Biochemist: What is the target, and how does the starting design sit on it?

The target, an archaeal 2-hydroxyacyl-CoA dehydratase or one domain of it: MAERLLPSDDPVAEQVLEWTIQRDSQDVRQLMRWLERSDGRKDRMTLLARANDLIEEIHHAMRRLDELR

The starting nanobody: ELQLVESGGGLVQAGGSLTVSCAASGRTIGIYAMGWSRQAPGKERELVAVILPSGSTAYADTVKGRFTISRDNAKNTLYLQMNSLKPEDTAMYYCAAFDFGEEVKVYWGQGTQVTVSG

Computed backbone of the complex, before any changes:
């Protein structure tokens, strides 16, 4: 049976959430740079949709961090 | 209930490569953040790589450029490709699933031993 949340698990879970915020923020930055240089509507919408997904993931991670802290 | 089983560990020479796998059963893994942690004797467990539901990945500085985490949702399996292995990479490697729903839950496997000689 897999372990649920243990005291020793909180630091690892927090670290995953922090890494999520850091990585997704870097990816959003790169997507905005590509968006700035793109010149097709379909390409722009694709880049924007991906950035929105990452921003939602960042928000979720921040809420979960608040619960752990 | 989600169960995780690691495999693929073994003995490898420094500079070599090895892939470890984590087979999941009971639930699909696509909704979880998945990761690999390692623990050497006398040390605390160290998170080395994660892959998020979005597909984004992140790595500990000590393994960046050498390790690659990946996931095959159709096979319900997580992988860690380890290249340019060093003796310092010797550890028990554990697969983990992080359920960040209403309550944070972490599911761990039993681990697979990786030993790097030389």
């Amino acid at each position: 049976m897999a372990e649920r949340l243990l005291p020793s698990d909180d630091p690892v879970a927090e670290q995953v959430l922090e890494w999520t915020i850091q990585r997704d923020s870097q990816d959003v930055r790169q997507l905005m740079r590509w968006l700035e240089r793109s010149d097709g509507r379909k390409d722009r919408m694709t880049l924007l949709a991906r950035a929105n997904d990452l921003i939602e993931e960042i928000h979720h991670a921040m809420r979960r961090l608040d619960e752990l802290r | 209930e989600l169960q995780l089983v690691e495999s693929g560990g073994g003995l490898v020479q420094a500079g070599g490569s090895l892939t470890v796998s984590c087979a999941a059963s009971g639930r699909t893994i696509g909704i979880y953040a998945m990761g690999w942690s390692r623990q050497a004797p006398g040390k605390e467990r160290e998170l080395v790589a994660v892959i998020l539901p979005s597909g984004s990945t992140a790595y500990a500085d000590t393994v960046k450029g050498r390790f690659t985490i990946s996931r095959d949702n159709a096979k319900n399996t997580l992988y860690l490709q380890m290249n340019s292995l060093k003796p310092e990479d010797t550890a028990m490697y554990y697969c983990a699933a992080f359920d960040f729903g209403e309550e944070v839950k972490v599911y761990w496997g039993q681990g697979t031993q990786v030993t790097v000689s030389g």

Structural biologist: All structures and binding outcomes here are predictions, with no measurements behind them. Numbering runs sequentially along each chain, not by an antibody scheme. The nanobody lies against the target's helices. Its framework Leu47 and CDR2 Val50 cover target Val16 and Trp19, while its CDR3 residues Phe98 and Phe100 meet a hydrophobic stretch from target Val12 to Leu17.

Biochemist: In CDR2, binder Ser56 hydrogen-bonds to target Asp24. Does Ser56Tyr raise predicted binding?

Structural biologist: It doesn't; it lowers it. No reliable pose emerges, so I can only suggest that the ring is too bulky there. Serine stays.

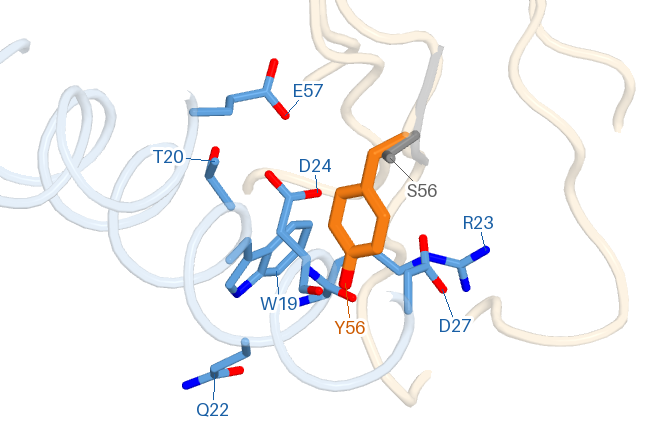
Ser56Tyr overlaid on the earlier pose near target Arg23 and Asp24, with the old side chain gray, the new one orange and target residues blue. These views use one predicted model apiece and draw its polar contacts as dashes; the text follows the consensus of the predictions, so the two can differ.

Biochemist: Binder Phe100 rests against target Val16, Leu17 and Arg64, with a backbone hydrogen bond to His60. Gain, loss or no change from Phe100Lys?

Structural biologist: A predicted loss, and the binder cannot be placed with confidence. A charged chain probably substitutes poorly for a ring on that hydrophobic patch.

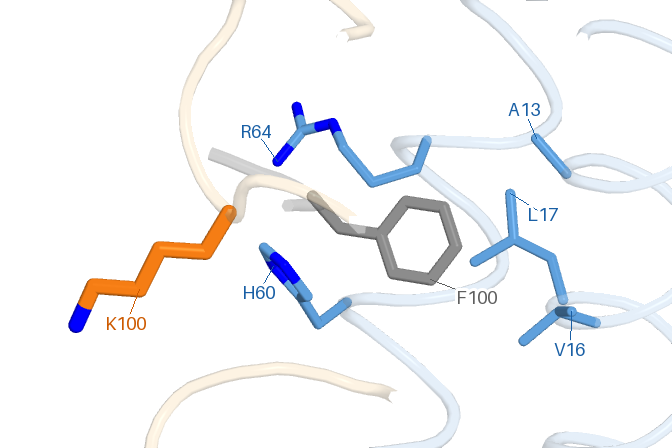
Phe100Lys overlaid on the earlier pose beside target Val16, Leu17 and Arg64.

Biochemist: Binder Tyr59, in CDR2, only grazes target Trp19. How does Tyr59Glu fare against the working design?

Structural biologist: About equally, by prediction. Glutamate grazes the same residue, suggesting this position contributes little.

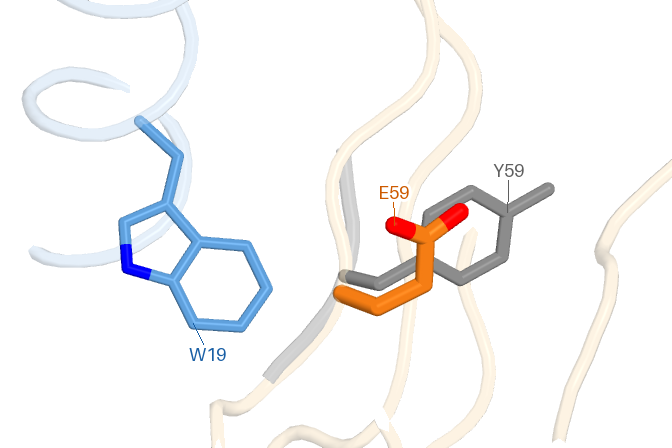
Tyr59Glu beside target Trp19.

Biochemist: Does Tyr59Asp, at that same glancing contact, raise binding?

Structural biologist: It doesn't; computed binding is flat, so tyrosine stays. Aspartate still brushes target Trp19. Hydrogen bonds from binder Ser54 to target Arg50 and binder Ser56 to target Asp24 disappear, so they may matter little.

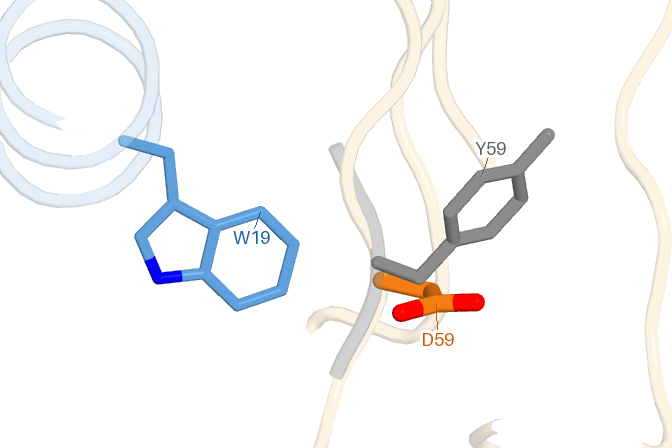
Tyr59Asp beside target Trp19.

Biochemist: Binder Ala58, also in CDR2, sits against target Trp19. Gain, loss or no change from Ala58Val?

Structural biologist: A predicted gain, and it joins the working design. Valine reaches both target Trp19 and Arg23, and binder Ser56 also settles against that arginine. The added nonpolar surface plausibly outweighs the contacts CDR2 loses with target Arg50 and Glu57.

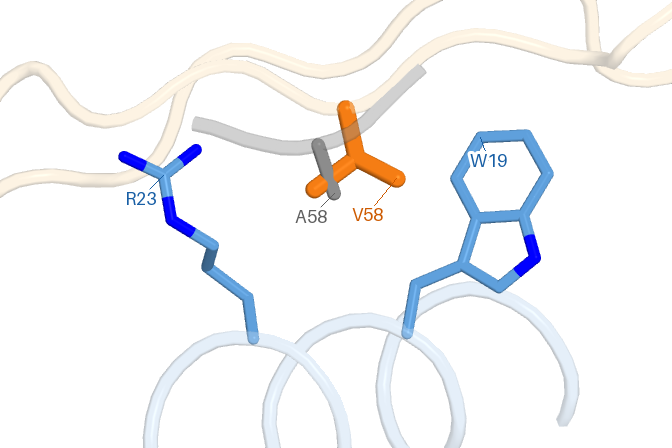
Ala58Val with target Trp19 and Arg23.

Biochemist: That valine touches target Trp19 and Arg23, while binder Pro53 in the same loop has no stable contact. How does Pro53Ser with Val58Asn fare?

Structural biologist: It is predicted to fare worse. Binder Ser53 finds no steady partner, and Asn58 keeps target Trp19 but loses Arg23. This design alone cannot apportion blame, and neither mutation is kept.

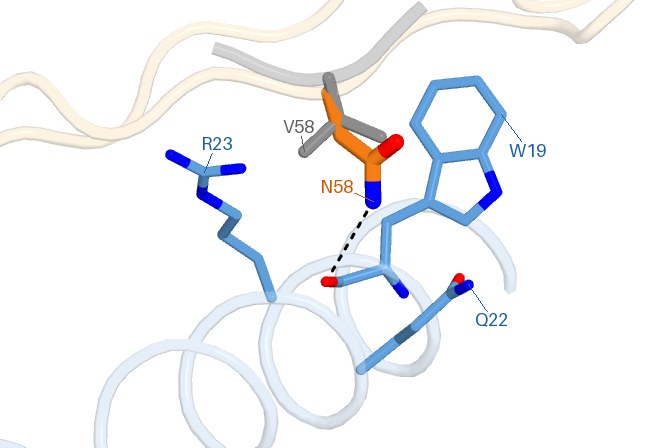
Val58Asn with target Trp19, Gln22 and Arg23.

Biochemist: In CDR3, binder Lys105 lies near the like-charged target Arg4, and binder Val106 touches target Asp9. Do Lys105Glu and Val106Lys together raise binding?

Structural biologist: They don't; predicted binding falls, and both are dropped. Glu105 forms a salt bridge with target Arg4, and Lys106 forms one with target Asp10 while contacting Glu3 and Leu5. But the binder's framework Trp108 shifts to target Glu3, losing its hydrogen bond to Asp9 and its packing against Val12. The new charge pairs may not repay that disruption.

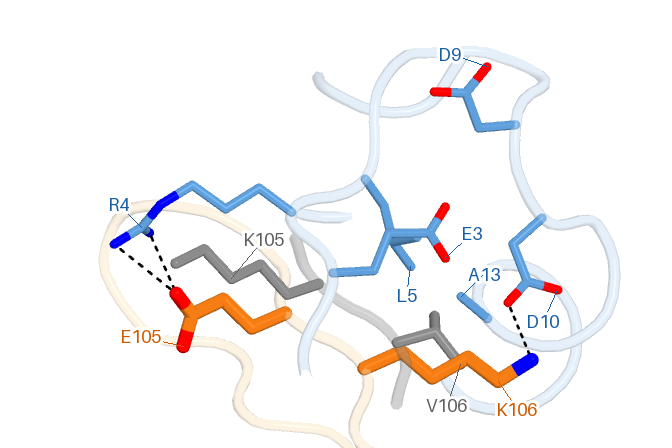
Lys105Glu and Val106Lys near target Arg4, Asp9 and Asp10.

Biochemist: Back to binder Val58, against target Trp19 and Arg23. Gain, loss or no change from Val58Asn alone?

Structural biologist: A computed loss, so it hurts even without Pro53Ser. Again only the target Trp19 contact survives. Alanine and asparagine both miss target Arg23, which suggests valine's branched, nonpolar shape suits the site.

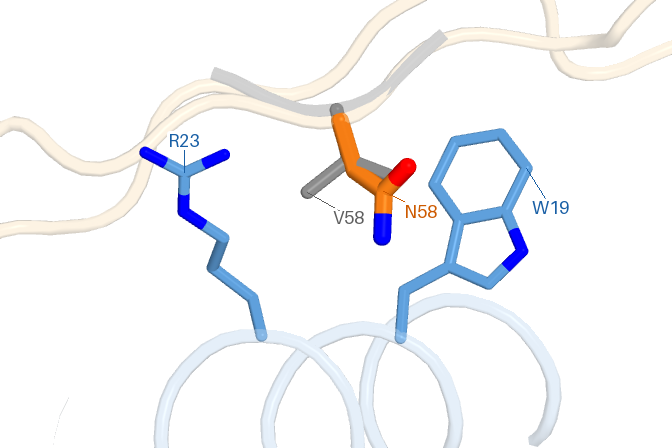
Val58Asn beside target Trp19 and Arg23.

Biochemist: How does Phe100Gly fare, removing the binder's ring from target Val16, Leu17 and Arg64?

Structural biologist: Far worse in the prediction, with no dependable pose. Glycine presumably leaves the patch uncovered and loosens the loop.

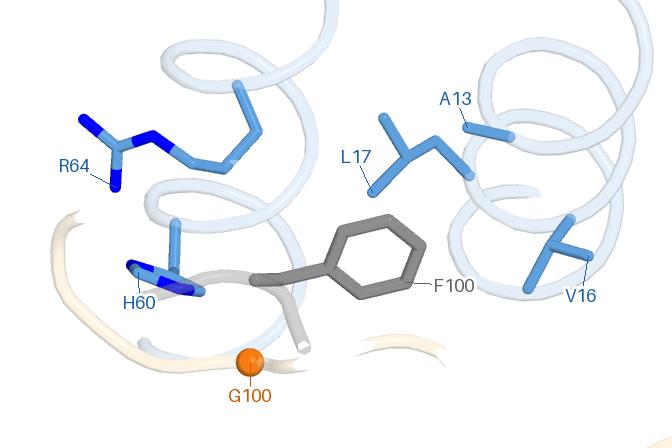
Phe100Gly overlaid on the earlier pose near target Val16, Leu17 and His60.

Biochemist: Does replacing that same ring with an amide, Phe100Asn, raise binding?

Structural biologist: It doesn't; it is expected to lower it. Asparagine touches target His60 and makes backbone hydrogen bonds to His60 and Arg64, but gives up Val16 and Leu17. Polar contacts apparently cannot replace that hydrophobic cover, so phenylalanine stays.

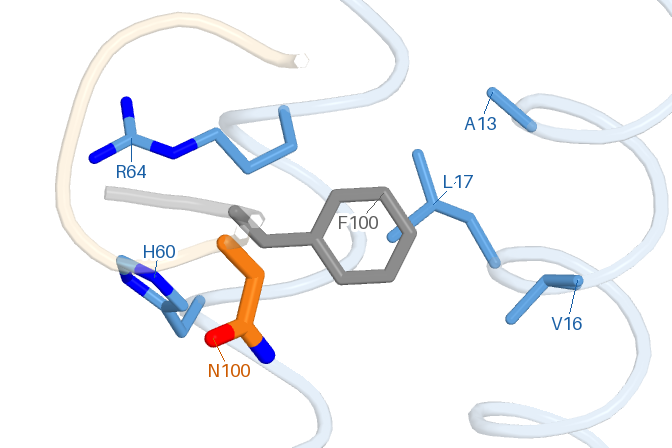
Phe100Asn with target Val16, Leu17, His60 and Arg64.

Biochemist: Binder Ala33 in CDR1 just brushes target Val16, and binder Glu103 in CDR3 has no lasting contact. Gain, loss or no change from Ala33Thr with Glu103Gly?

Structural biologist: A predicted gain, and both enter the working design. Thr33 packs against target Val16, while binder Gly103 and Phe100 gain backbone hydrogen bonds to target Arg64. Fuller packing or a more pliable loop could explain it, but neither mutation is tested alone.

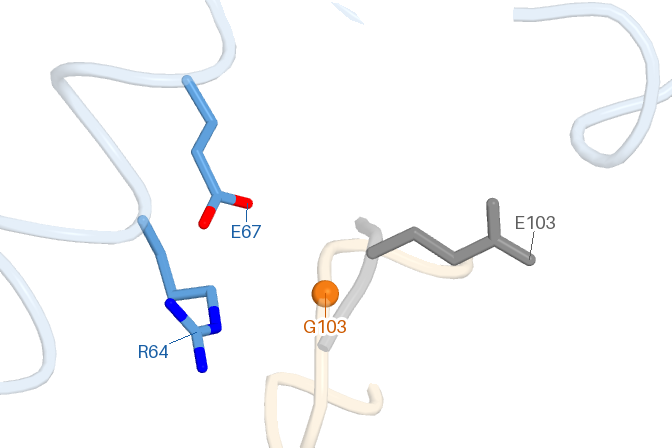
Glu103Gly near target Arg64 and Glu67.

Biochemist: In CDR3, binder Gly101 makes backbone hydrogen bonds to target His60 and Arg64. How does Gly101Ser fare?

Structural biologist: About equally, as modelled. Serine only skims those residues, so these particular bonds seem dispensable. Glycine stays.

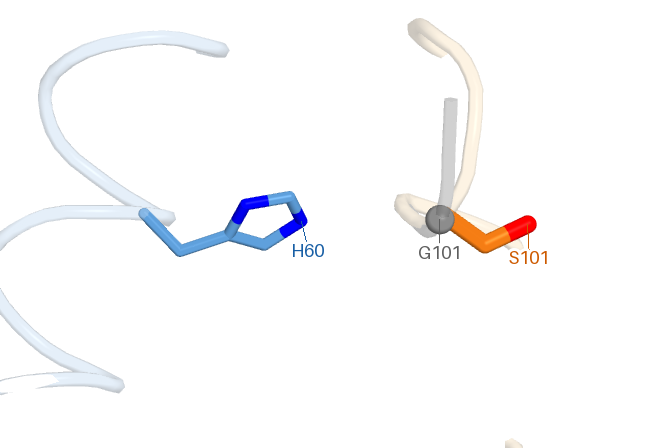
Gly101Ser beside target His60.

Biochemist: Binder Ser54, in CDR2, now lightly touches target Arg50. Does Ser54Asp raise binding?

Structural biologist: It doesn't; predicted binding is flat, and serine stays. Aspartate makes a salt bridge with that arginine, but the cost of shedding water may cancel the attraction.

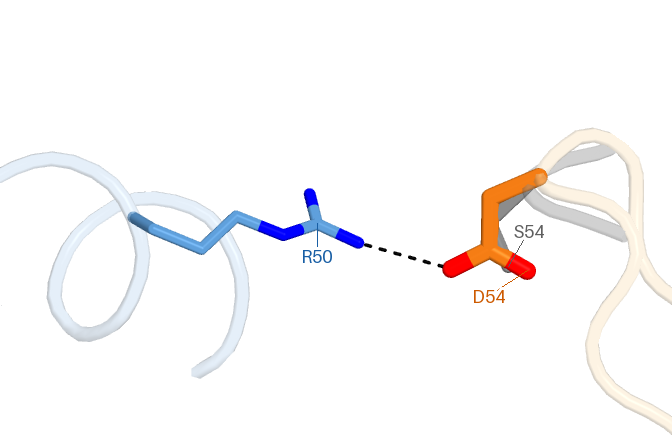
Ser54Asp beside target Arg50.

Biochemist: Binder Pro53 still lacks a steady partner. Gain, loss or no change from Pro53Leu?

Structural biologist: A computed gain, carried into the working design. Leucine merely grazes target Glu57, and binder Thr33 loses its packing against target Val16, so the contacts don't explain it. Replacing proline might let CDR2 settle differently.

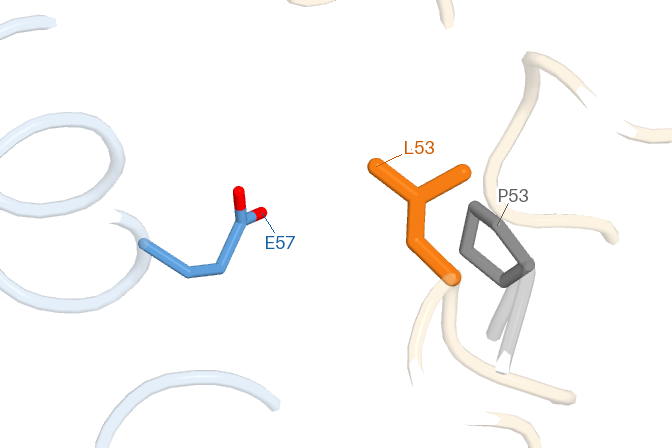
Pro53Leu near target Glu57.

Biochemist: Binder Phe98, in CDR3, covers target Val12, Ala13 and Val16. How does Phe98Leu fare?

Structural biologist: Worse, by prediction, so it is dropped. Leucine misses target Val12, and backbone hydrogen bonds from binder Phe100 to target His60 and binder Gly101 to target Arg64 vanish. The larger ring probably fills the site and braces the loop.

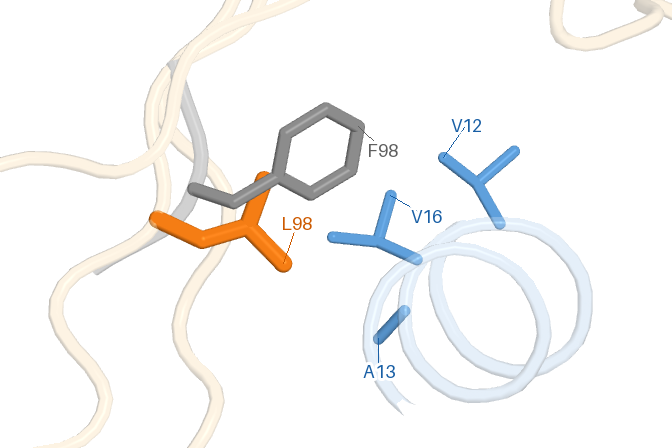
Phe98Leu with target Val12, Ala13 and Val16.

Biochemist: Binder Glu102, in CDR3, has only a faint contact with target Arg64. Does Glu102Tyr raise binding?

Structural biologist: It doesn't; modelled binding is about level, and glutamate stays. Tyrosine holds no steady contact, so its ring likely has nothing to bury itself against.

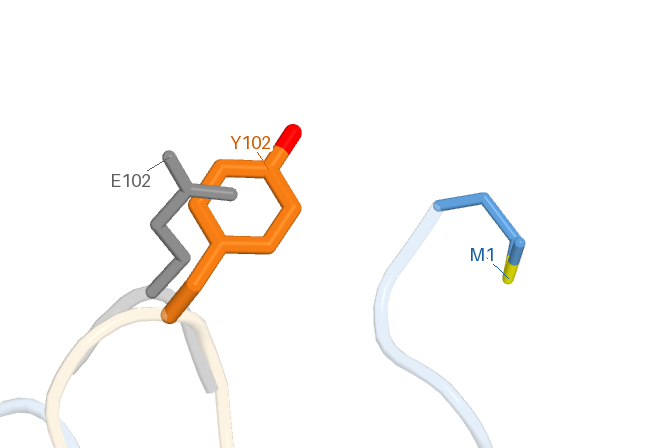
Glu102Tyr with target Met1.

Biochemist: In the working design, binder Ser54 now skims target Asp24, Asp27 and Leu54. Gain, loss or no change from Ser54Val?

Structural biologist: A predicted loss, although valine packs against target Leu54 and Glu57, and binder Ala60 meets target Trp19. Those added contacts don't account for it. Since aspartate is tolerated, this position may prefer a polar side chain.

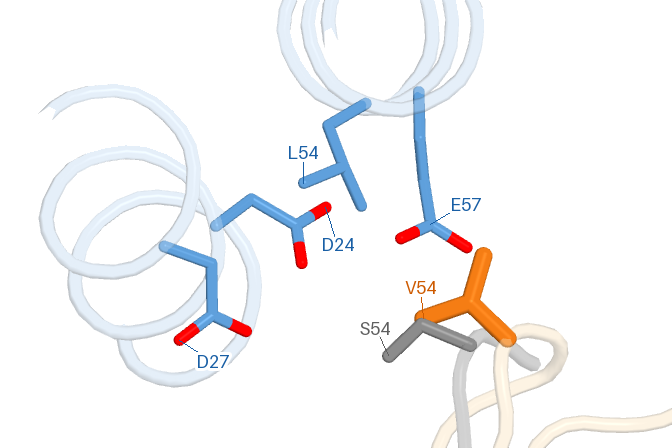
Ser54Val among target Asp24, Asp27, Leu54 and Glu57.

Biochemist: Which design is best overall?

Structural biologist: The one carrying Ala33Thr, Pro53Leu, Ala58Val and Glu103Gly. It is predicted to fare far better than the start, with moderate confidence in its modelled interface.

Its sequence: ELQLVESGGGLVQAGGSLTVSCAASGRTIGIYTMGWSRQAPGKERELVAVILLSGSTVYADTVKGRFTISRDNAKNTLYLQMNSLKPEDTAMYYCAAFDFGEGVKVYWGQGTQVTVSG

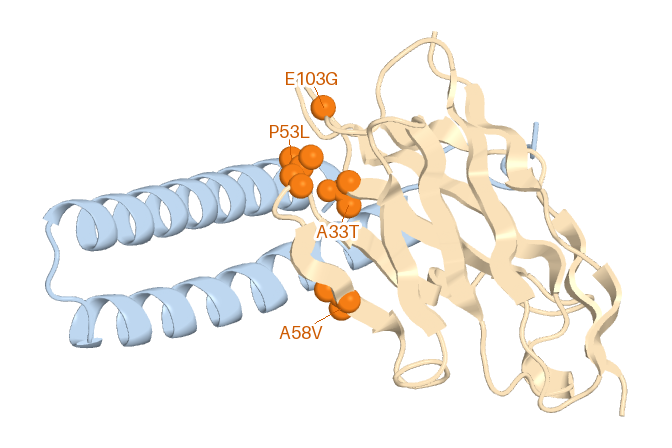
The final complex, with the target pale blue, the binder pale orange and side chains that differ from the start as orange spheres.

Biochemist: What does this target want from a binder?

Structural biologist: The predictions favor hydrophobic cover along the target helix from Val12 to Trp19. That means phenylalanines at binder positions 98 and 100, and a compact, branched valine at 58 spanning target Trp19 and Arg23. Binder Leu47, Val50 and Trp108 also line that helix, though no mutation tests them, and the CDR3 backbone hydrogen-bonds to target His60 and Arg64.

On the binder, they also favor leucine at 53, Thr33 and Gly103 as a pair, serine over a bulky ring at 56, and a small polar residue at 54. Positions 59, 101 and 102 tolerate the mutations tried. They argue against shrinking either phenylalanine, putting polar side chains at 58 or 100, or adding peripheral salt bridges at the expense of existing packing.